Nanobody Mutants Against a Winged Helix Transcriptional Regulator

Target, a winged helix family transcriptional regulator from Chloroflexota: MPAGDLLIDVDAHRVEVRGPSSLPSQTVHLTPTEFGLLQALAEHRGHALTRLEMIEQGLGYSYEGIERTVDSHIRNLRRKLAEAGASADLIETVFGVGYRLAEGGDS
Starting binder, a nanobody numbered sequentially from its first residue: QVQLVESGGGLVQAGDSLRLSCAASGRTFGILRMGWFRQAPGKERERVASIGLLNGLTDYADSVKGRFTISRDNAKRTLYLQMNTLKPEDTAVYYCAARRTPDDTYWGQGTQVTVSS

This is the structural model for those sequences.
Amino acid sequence: MPAGDLLIDVDAHRVEVRGPSSLPSQTVHLTPTEFGLLQALAEHRGHALTRLEMIEQGLGYSYEGIERTVDSHIRNLRRKLAEAGASADLIETVFGVGYRLAEGGDS
Amino acid sequence: QVQLVESGGGLVQAGDSLRLSCAASGRTFGILRMGWFRQAPGKERERVASIGLLNGLTDYADSVKGRFTISRDNAKRTLYLQMNTLKPEDTAVYYCAARRTPDDTYWGQGTQVTVSS
């Protein structure tokens, strides 16, 4: 698993970013909303999701009407992942569509 | 690979309860969603319930809402379906499913649930 990629440990309800070479992975402390958005993006890794799709699949259908706040949560998620060593491009903006969790270095 | 083994099925009477279990083993890291599906003879397989393993969001088919509860014990890597107030129309083979990525959906072999009137 390449450095900077996500390690998602659902059993421990924990997300980590893999460190370089043999260095330890870094834990990322996410809010429930950030976990929810990551659920949606990771479940469809490599595919762009609209903001509405991310709300429906990550946060719940009753969360509509706050699509704009998705951008703020993604900004915070990106910042936390980058602070833990993730690539700045791990979560991509797909203009005209929404967001995508990029394929890591696992190909 | 991921192996899913269902258990807890059987023959019961209408109004009874059953709890299905699905034990996950093998390479289970990164499983993000699990769920239960069912297929009655001559019918298409239908979603019964699912749960997102990071966000805890559950969803249910209308036909089981209020009667069935999906849950997961992360420490045991086991998915449950609590089925209360069973009806003859709940008779089906119940399948556990798990999804890691768009290309990785794993299915169990199924467990029979038969509800007599």

All the structures and binding outcomes described here were computed, not measured.

1. The first mutant was N55H, made in the starting design, which served as the first baseline. Engineered into it, the swap was predicted to loosen binding to the target by a wide margin, so the baseline stayed as it was. The binder's Asn55 sat in CDR2, where its side chain hydrogen-bonded to the backbone of target Gln57 and Gly58 and its own backbone bonded to target Gln39. With His55 the model settled on no reliable placement. Histidine's bulkier ring probably could not take over the role of the compact asparagine amide.

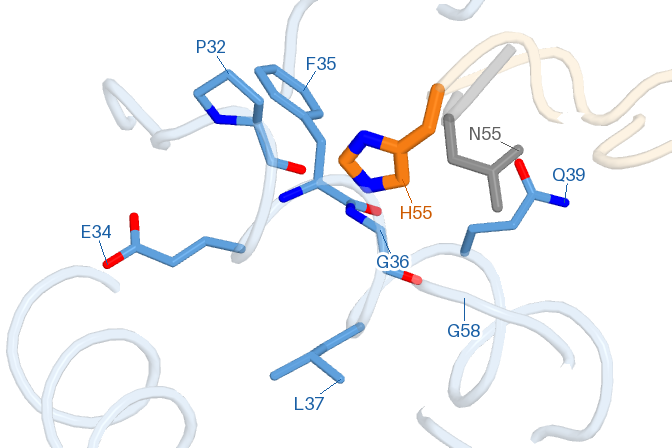
Close-up of N55H laid onto the earlier design's pose, with the old side chain in gray, the new one in orange and target residues including Gln39 and Gly58 in blue. Only one of the repeated predictions is pictured each time, with dashes for its possible hydrogen bonds; a bond that most other predictions lack is treated as absent in the text.

2. The next swap was R33N, in CDR1. In silico, the mutant's affinity declined steeply relative to the baseline, which was kept. Binder Arg33 had packed against target Glu43 and formed a salt bridge with it. Asn33 came with no dependable pose. Asparagine is polar but uncharged, so the likely cost was the charge pairing with Glu43.

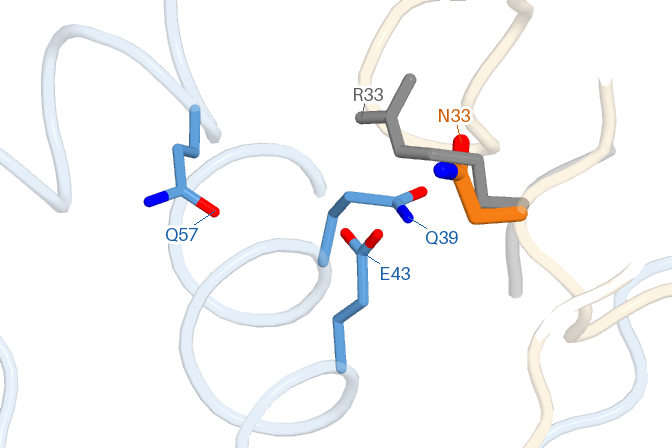
Close-up of R33N laid onto the earlier design's pose, with target residues Gln39, Glu43 and Gln57.

3. A double mutant followed, G52R/P102R. With both swaps in place, affinity for the target would probably drop sharply, and the baseline did not change. Gly52, in CDR2, had made only slight contact with target Gln39, while Pro102, in CDR3, had rested against target His44 and His47. Neither arginine was placed with confidence. Two large, charged side chains may have been hard to fit where small ones had been, but the pair was tested together, so the blame cannot be divided.

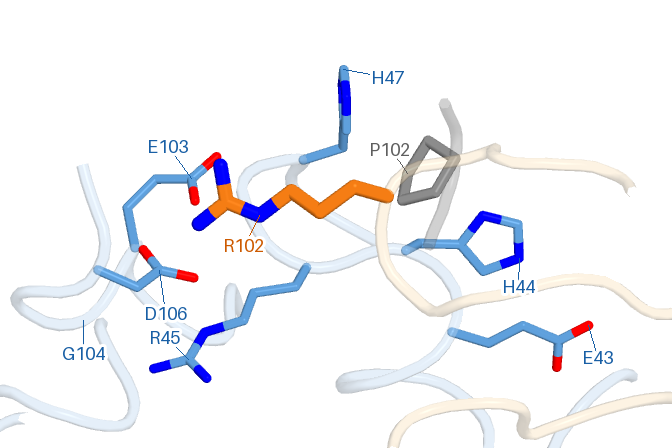
Close-up of P102R, from the double mutant, laid onto the earlier design's pose, with target residues including Glu43, His44 and His47.

4. L32I changed one greasy CDR1 residue into its isomer. The mutant's engagement with the target likely intensified, a plain gain, and Ile32 was carried into the new baseline. Leu32 had packed against target Ile8, Ala42 and Glu43, with a backbone hydrogen bond to Gln39, and Ile32 did exactly the same. The one recorded addition was elsewhere: binder Phe29 now touched target Asp9. These contacts do not really explain the gain, though a subtle matter of shape is possible.

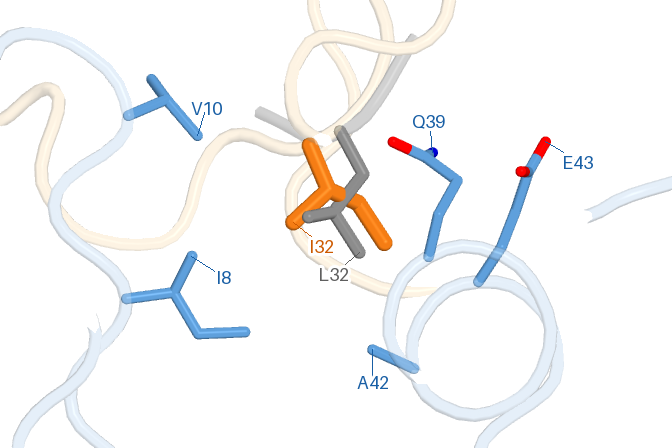
Close-up of L32I, with target residues Ile8, Val10, Gln39, Ala42 and Glu43.

5. L57I made the same kind of exchange in CDR2. The prediction for this mutant was a plain loss of affinity, and Leu57 was retained. In the current baseline Leu57 packed against target Leu59, and Ile57 still did. Both side chains are hydrophobic and equal in size, so the listed contacts leave the loss unexplained.

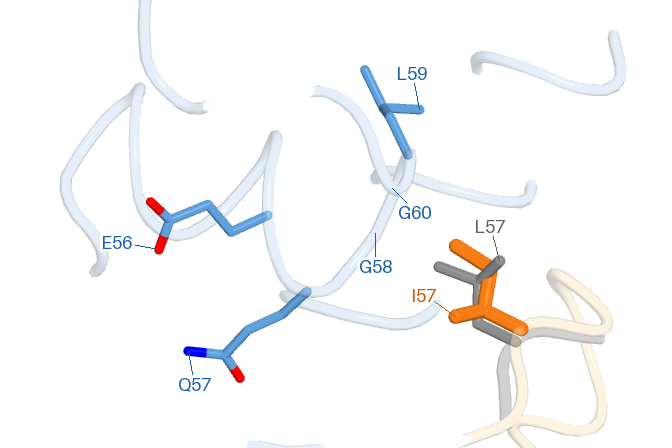
Close-up of L57I, with target residues including Gln57, Gly58 and Leu59.

6. I32Q returned to CDR1 with a polar side chain. Engineered into the baseline, it was predicted to loosen binding to the target severely, and Ile32 stayed. The isoleucine's contacts with target Ile8, Ala42 and Glu43 gave way to a pose the model could not pin down. A polar amide was probably a poor match for a spot lined partly by hydrophobic Ile8 and Ala42.

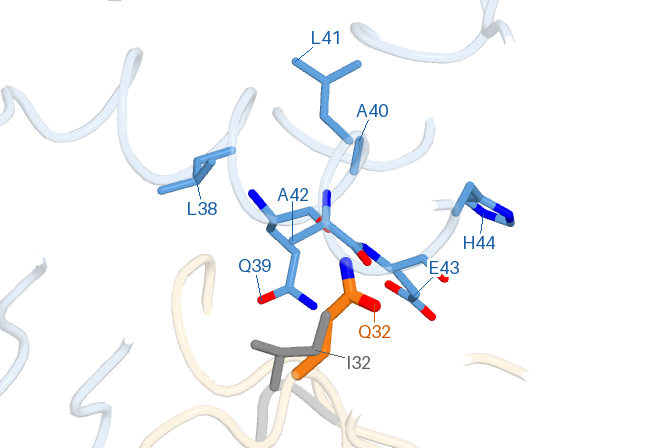
Close-up of I32Q laid onto the earlier design's pose, with target residues including Gln39, Ala42 and Glu43.

7. L53I was another isomer exchange, this time in CDR2. In silico, the mutant's affinity fell far below the baseline's, and the swap was dropped. Leu53 had packed against target Val10 and hydrogen-bonded through its backbone to Gln39. Ile53 had no well-defined pose. Hydrophobicity and size were both preserved, so side-chain shape is the likeliest culprit, although the contacts cannot confirm it.

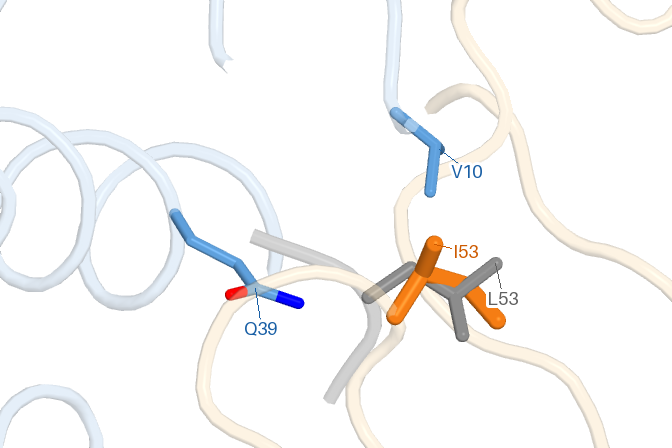
Close-up of L53I, with target residues Val10 and Gln39.

8. N55S tried a smaller polar residue at position 55. With this swap, affinity for the target would probably fall a long way, so Asn55 remained in the baseline. Its side chain had been bonding to the backbone of target Gln57 and Gly58, and Ser55 was not modelled there with any certainty. Serine can also hydrogen-bond, but it is shorter and may not have reached. Read beside N55H, this suggests that polarity alone was not enough and that the size of the side chain mattered too.

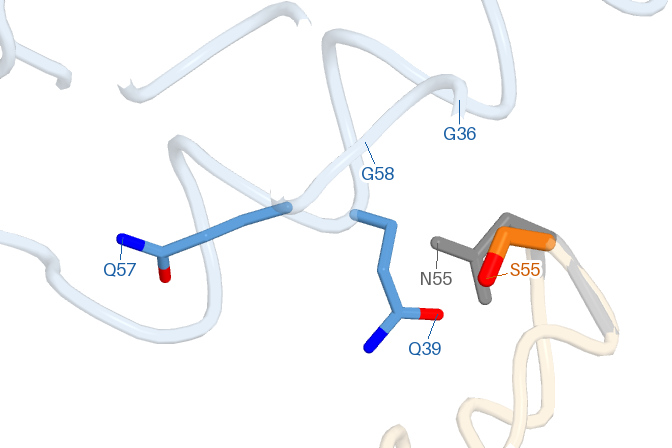
Close-up of N55S laid onto the earlier design's pose, with target residues Gly36, Gln39, Gln57 and Gly58.

9. I32L/P102N put the original leucine back at position 32 and placed asparagine in CDR3. The mutant's engagement with the target likely faded badly, and the baseline held. Ile32 had covered target Ile8, Ala42 and Glu43, and Pro102 had packed against Glu43 and His44; neither replacement had a trustworthy pose. Leu32 alone would simply recreate the starting design, which trailed this baseline by a smaller step. That points to P102N as a large part of the predicted damage, though the contacts do not show why.

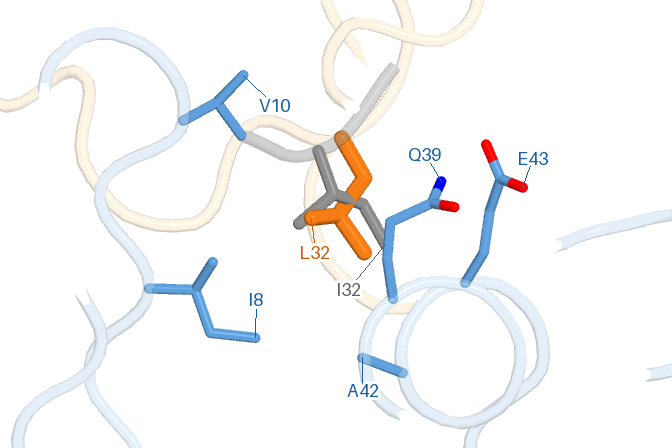
Close-up of I32L, from the double mutant, with target residues including Ile8, Gln39, Ala42 and Glu43.

10. L54F put an aromatic ring into CDR2. The prediction was a heavy loss of affinity, and Leu54 was kept. This leucine was the most enclosed residue of the loop, packing against target Ile8, Val10, Phe35, Leu38 and Gln39, with backbone hydrogen bonds to His13 and Gln39. Phe54 could not be placed reliably. Phenylalanine is just as greasy but larger, so crowding is a reasonable inference.

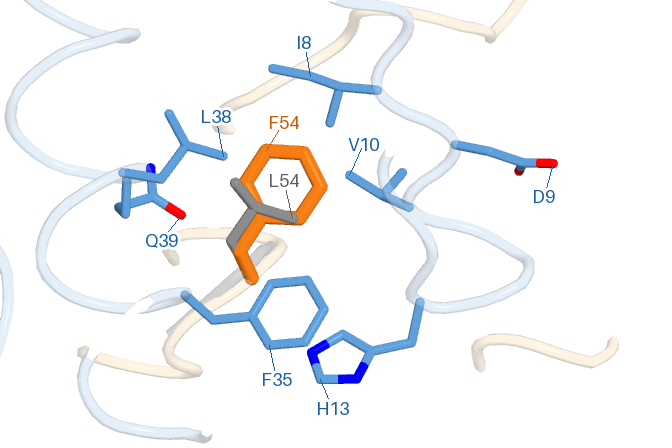
Close-up of L54F laid onto the earlier design's pose, with target residues including Ile8, Val10, Phe35 and Leu38.

11. I32N tested a second polar residue at position 32. Engineered into the baseline, it was predicted to loosen binding to the target drastically, and it was not adopted. As with glutamine, the packing against target Ile8, Ala42 and Glu43 was replaced by an uncertain pose. Two amide side chains of different length gave the same result, which supports the idea that polarity was the problem here.

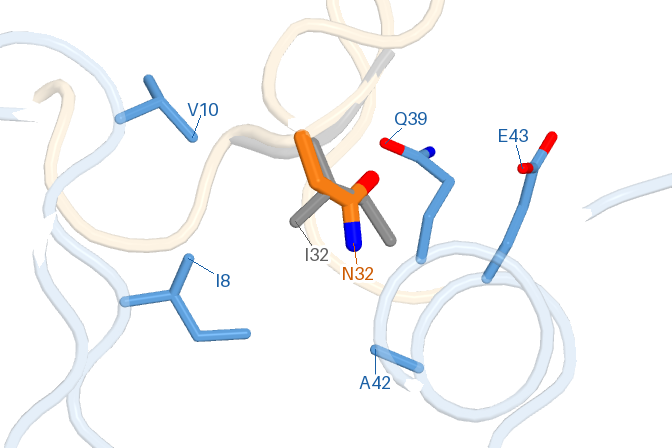
Close-up of I32N laid onto the earlier design's pose, with target residues including Ile8, Ala42 and Glu43.

12. G30N/P102L changed CDR1 and CDR3 together. In silico, the mutant's affinity improved plainly over the baseline, and both swaps were carried forward. Gly30 had shared only a backbone-to-backbone hydrogen bond with target Ile8; Asn30 kept it and added side-chain bonds to the backbone of Leu6 and Ile8. Leu102 still packed against target His44 and gained a backbone-to-backbone bond with Glu43. Meanwhile, binder Leu54 lost its backbone bond to His13. The new hydrogen bonds probably outweighed that loss, but the credit cannot be split between the two swaps.

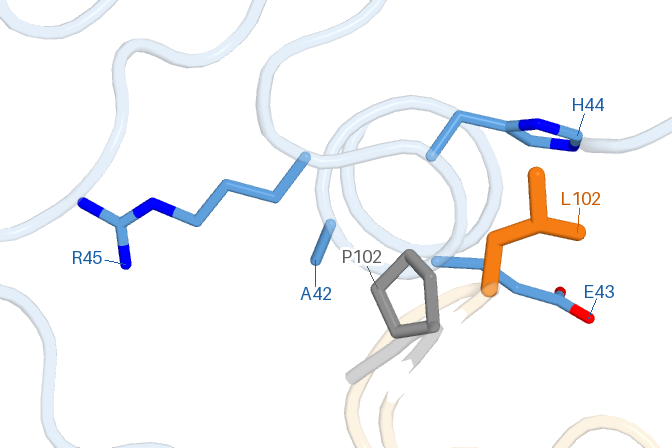
Close-up of P102L, from the double mutant, with target residues Ala42, Glu43, His44 and Arg45.

13. L57Q placed a polar side chain at position 57. With it, affinity for the target would probably decrease greatly, so the baseline kept Leu57. That leucine packed against target Leu59, while Gln57 was left without a clear pose. An amide is a poor partner for a leucine, which may be why this loss was larger than the one predicted for L57I.

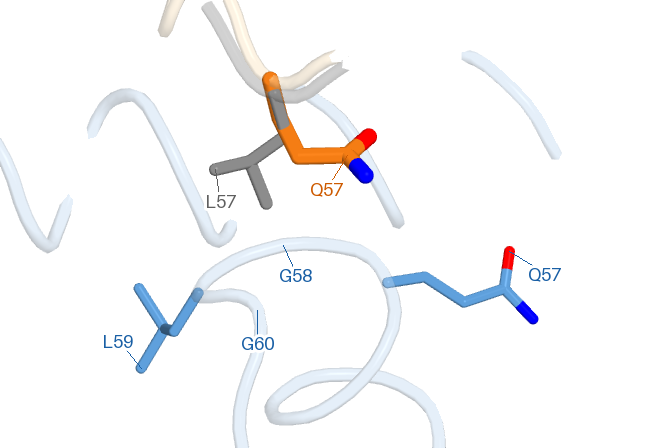
Close-up of L57Q laid onto the earlier design's pose, with target residues Gln57, Gly58, Leu59 and Gly60.

14. L53E/L57I altered two CDR2 leucines at once. The mutant's engagement with the target likely weakened by a large margin, and neither swap was kept. Leu53 had packed against target Val10 and Leu57 against Leu59; afterwards neither position was modelled with confidence. L57I had cost less when tried alone on an earlier baseline, so a negative charge facing hydrophobic Val10 probably added to the harm.

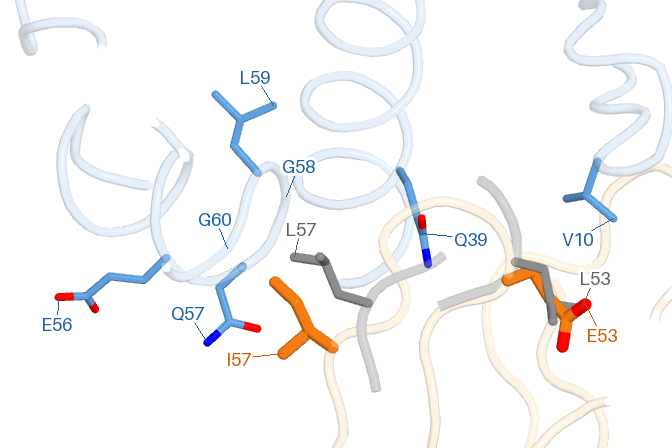
Close-up of L53E/L57I, with target residues including Val10, Gln39, Gly58 and Leu59.

15. L102Y/D103I changed two neighbors in CDR3. The prediction was a plain loss of affinity, and the baseline was unchanged. Leu102 had bonded to the backbone of target Glu43 and packed against His44; Tyr102 packed against target Arg45 instead. Asp103 had only grazed target His47, and Ile103 made no lasting contact. Losing the hydrogen bond at Glu43 may have contributed, though the two swaps were not tested separately.

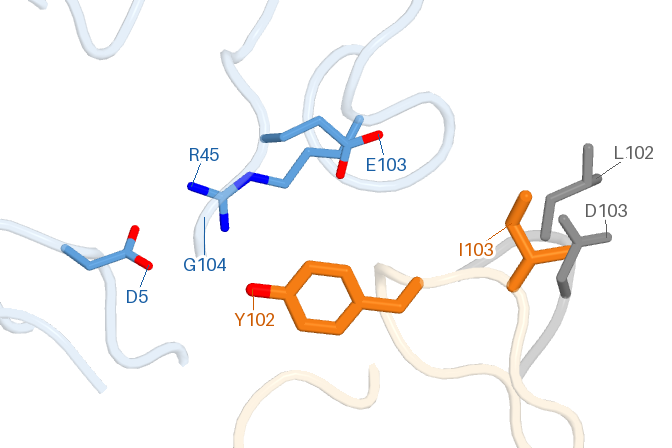
Close-up of L102Y/D103I, with the old binder laid onto the new pose and target residues including Asp5, Arg45 and Glu103.

16. L54M/R99Y paired a CDR2 swap with one in CDR3. Engineered into the baseline, the two were predicted to loosen binding to the target by a large amount, and both were discarded. Met54 kept most of leucine's contacts but lost target Val10. Arg99 had formed a salt bridge with target Glu43, whereas Tyr99 made no stable contact. Binder Asn55 also lost its backbone bond to Gln39, while Leu57 gained contact with Gly60. The missing charge pair at Glu43 is a plausible cause, but the shares of the two swaps remain unknown.

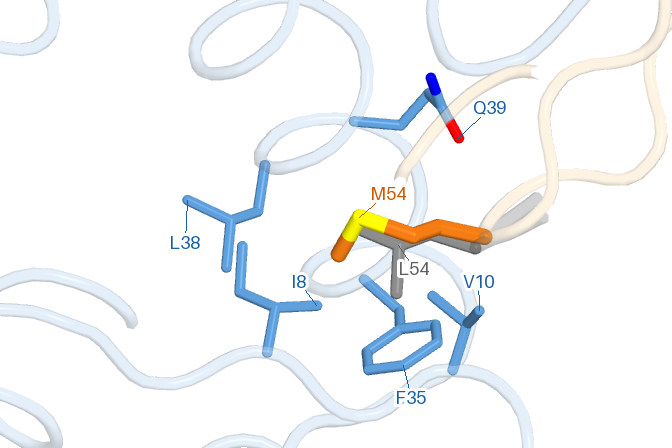
Close-up of L54M, from the double mutant, with target residues Ile8, Val10, Phe35, Leu38 and Gln39.

17. N30G/I32L returned two CDR1 positions to their original residues while leaving Leu102 in place. In silico, the mutant's affinity declined plainly relative to the baseline, which therefore kept Asn30 and Ile32. Gly30 only brushed target Ile8, losing the side-chain bonds to the backbone of Leu6 and Ile8, while Leu32 matched isoleucine's contacts. Small packing gains by binder Phe29, Leu57 and Leu102 evidently did not compensate. The lost hydrogen bonds are the likelier reason, but the earlier L32I result suggests that position 32 may have mattered as well.

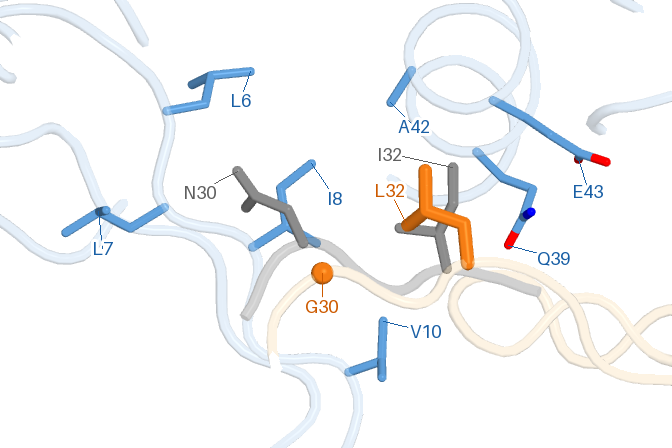
Close-up of N30G/I32L, with target residues including Leu6, Ile8, Ala42 and Glu43.

The overall best was the last baseline, which carried L32I, G30N and P102L. It was predicted to bind far better than the starting design, and its interface was modelled with moderate confidence.

Best design: QVQLVESGGGLVQAGDSLRLSCAASGRTFNIIRMGWFRQAPGKERERVASIGLLNGLTDYADSVKGRFTISRDNAKRTLYLQMNTLKPEDTAVYYCAARRTLDDTYWGQGTQVTVSS

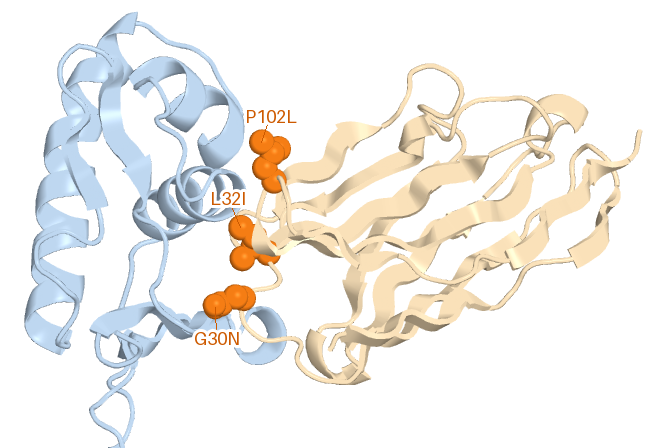
The whole final complex, with the target in pale blue, the binder in pale orange and the side chains that differ from the start shown as orange spheres.

What this target wants from a binder, as far as the predictions go, is a greasy center held in place by well-placed polar groups. CDR2 supplies much of that center. Leucine was favored at position 54, against target Ile8, Val10, Phe35 and Leu38; phenylalanine fared far worse, and methionine was tested only alongside R99Y. Leucine was also favored at 53, beside Val10, where even isoleucine was heavily penalized. At 57, beside Leu59, leucine was preferred, with isoleucine a lesser loss than glutamine.

In CDR1, position 32 calls for a hydrophobic side chain against target Ile8 and Ala42. Isoleucine was favored over leucine, and the amides were strongly disfavored. Asparagine at 30 looks useful for bonding to the target's backbone at Leu6 and Ile8, although it was only ever tested with a partner swap. Asparagine at 55 does a similar job at Gln57 and Gly58, and neither histidine nor serine replaced it.

Target Glu43 wants positive charge. Arg33 had strong support from its single swap, while Arg99 was changed only in a pair. The framework arginines 72 and 77 form salt bridges with target Asp11 and seem worth keeping, but they were never tested. In CDR3, leucine at 102 is the favored choice, with less certainty, because every change there came with another.

The predictions therefore advise against polar or charged residues in the greasy center, against larger side chains at 54, and against giving up the charge pairs at Glu43. They also warn that a conservative swap is not automatically a safe one: leucine and isoleucine were not interchangeable at 32, 53 or 57, and the contacts alone did not explain why.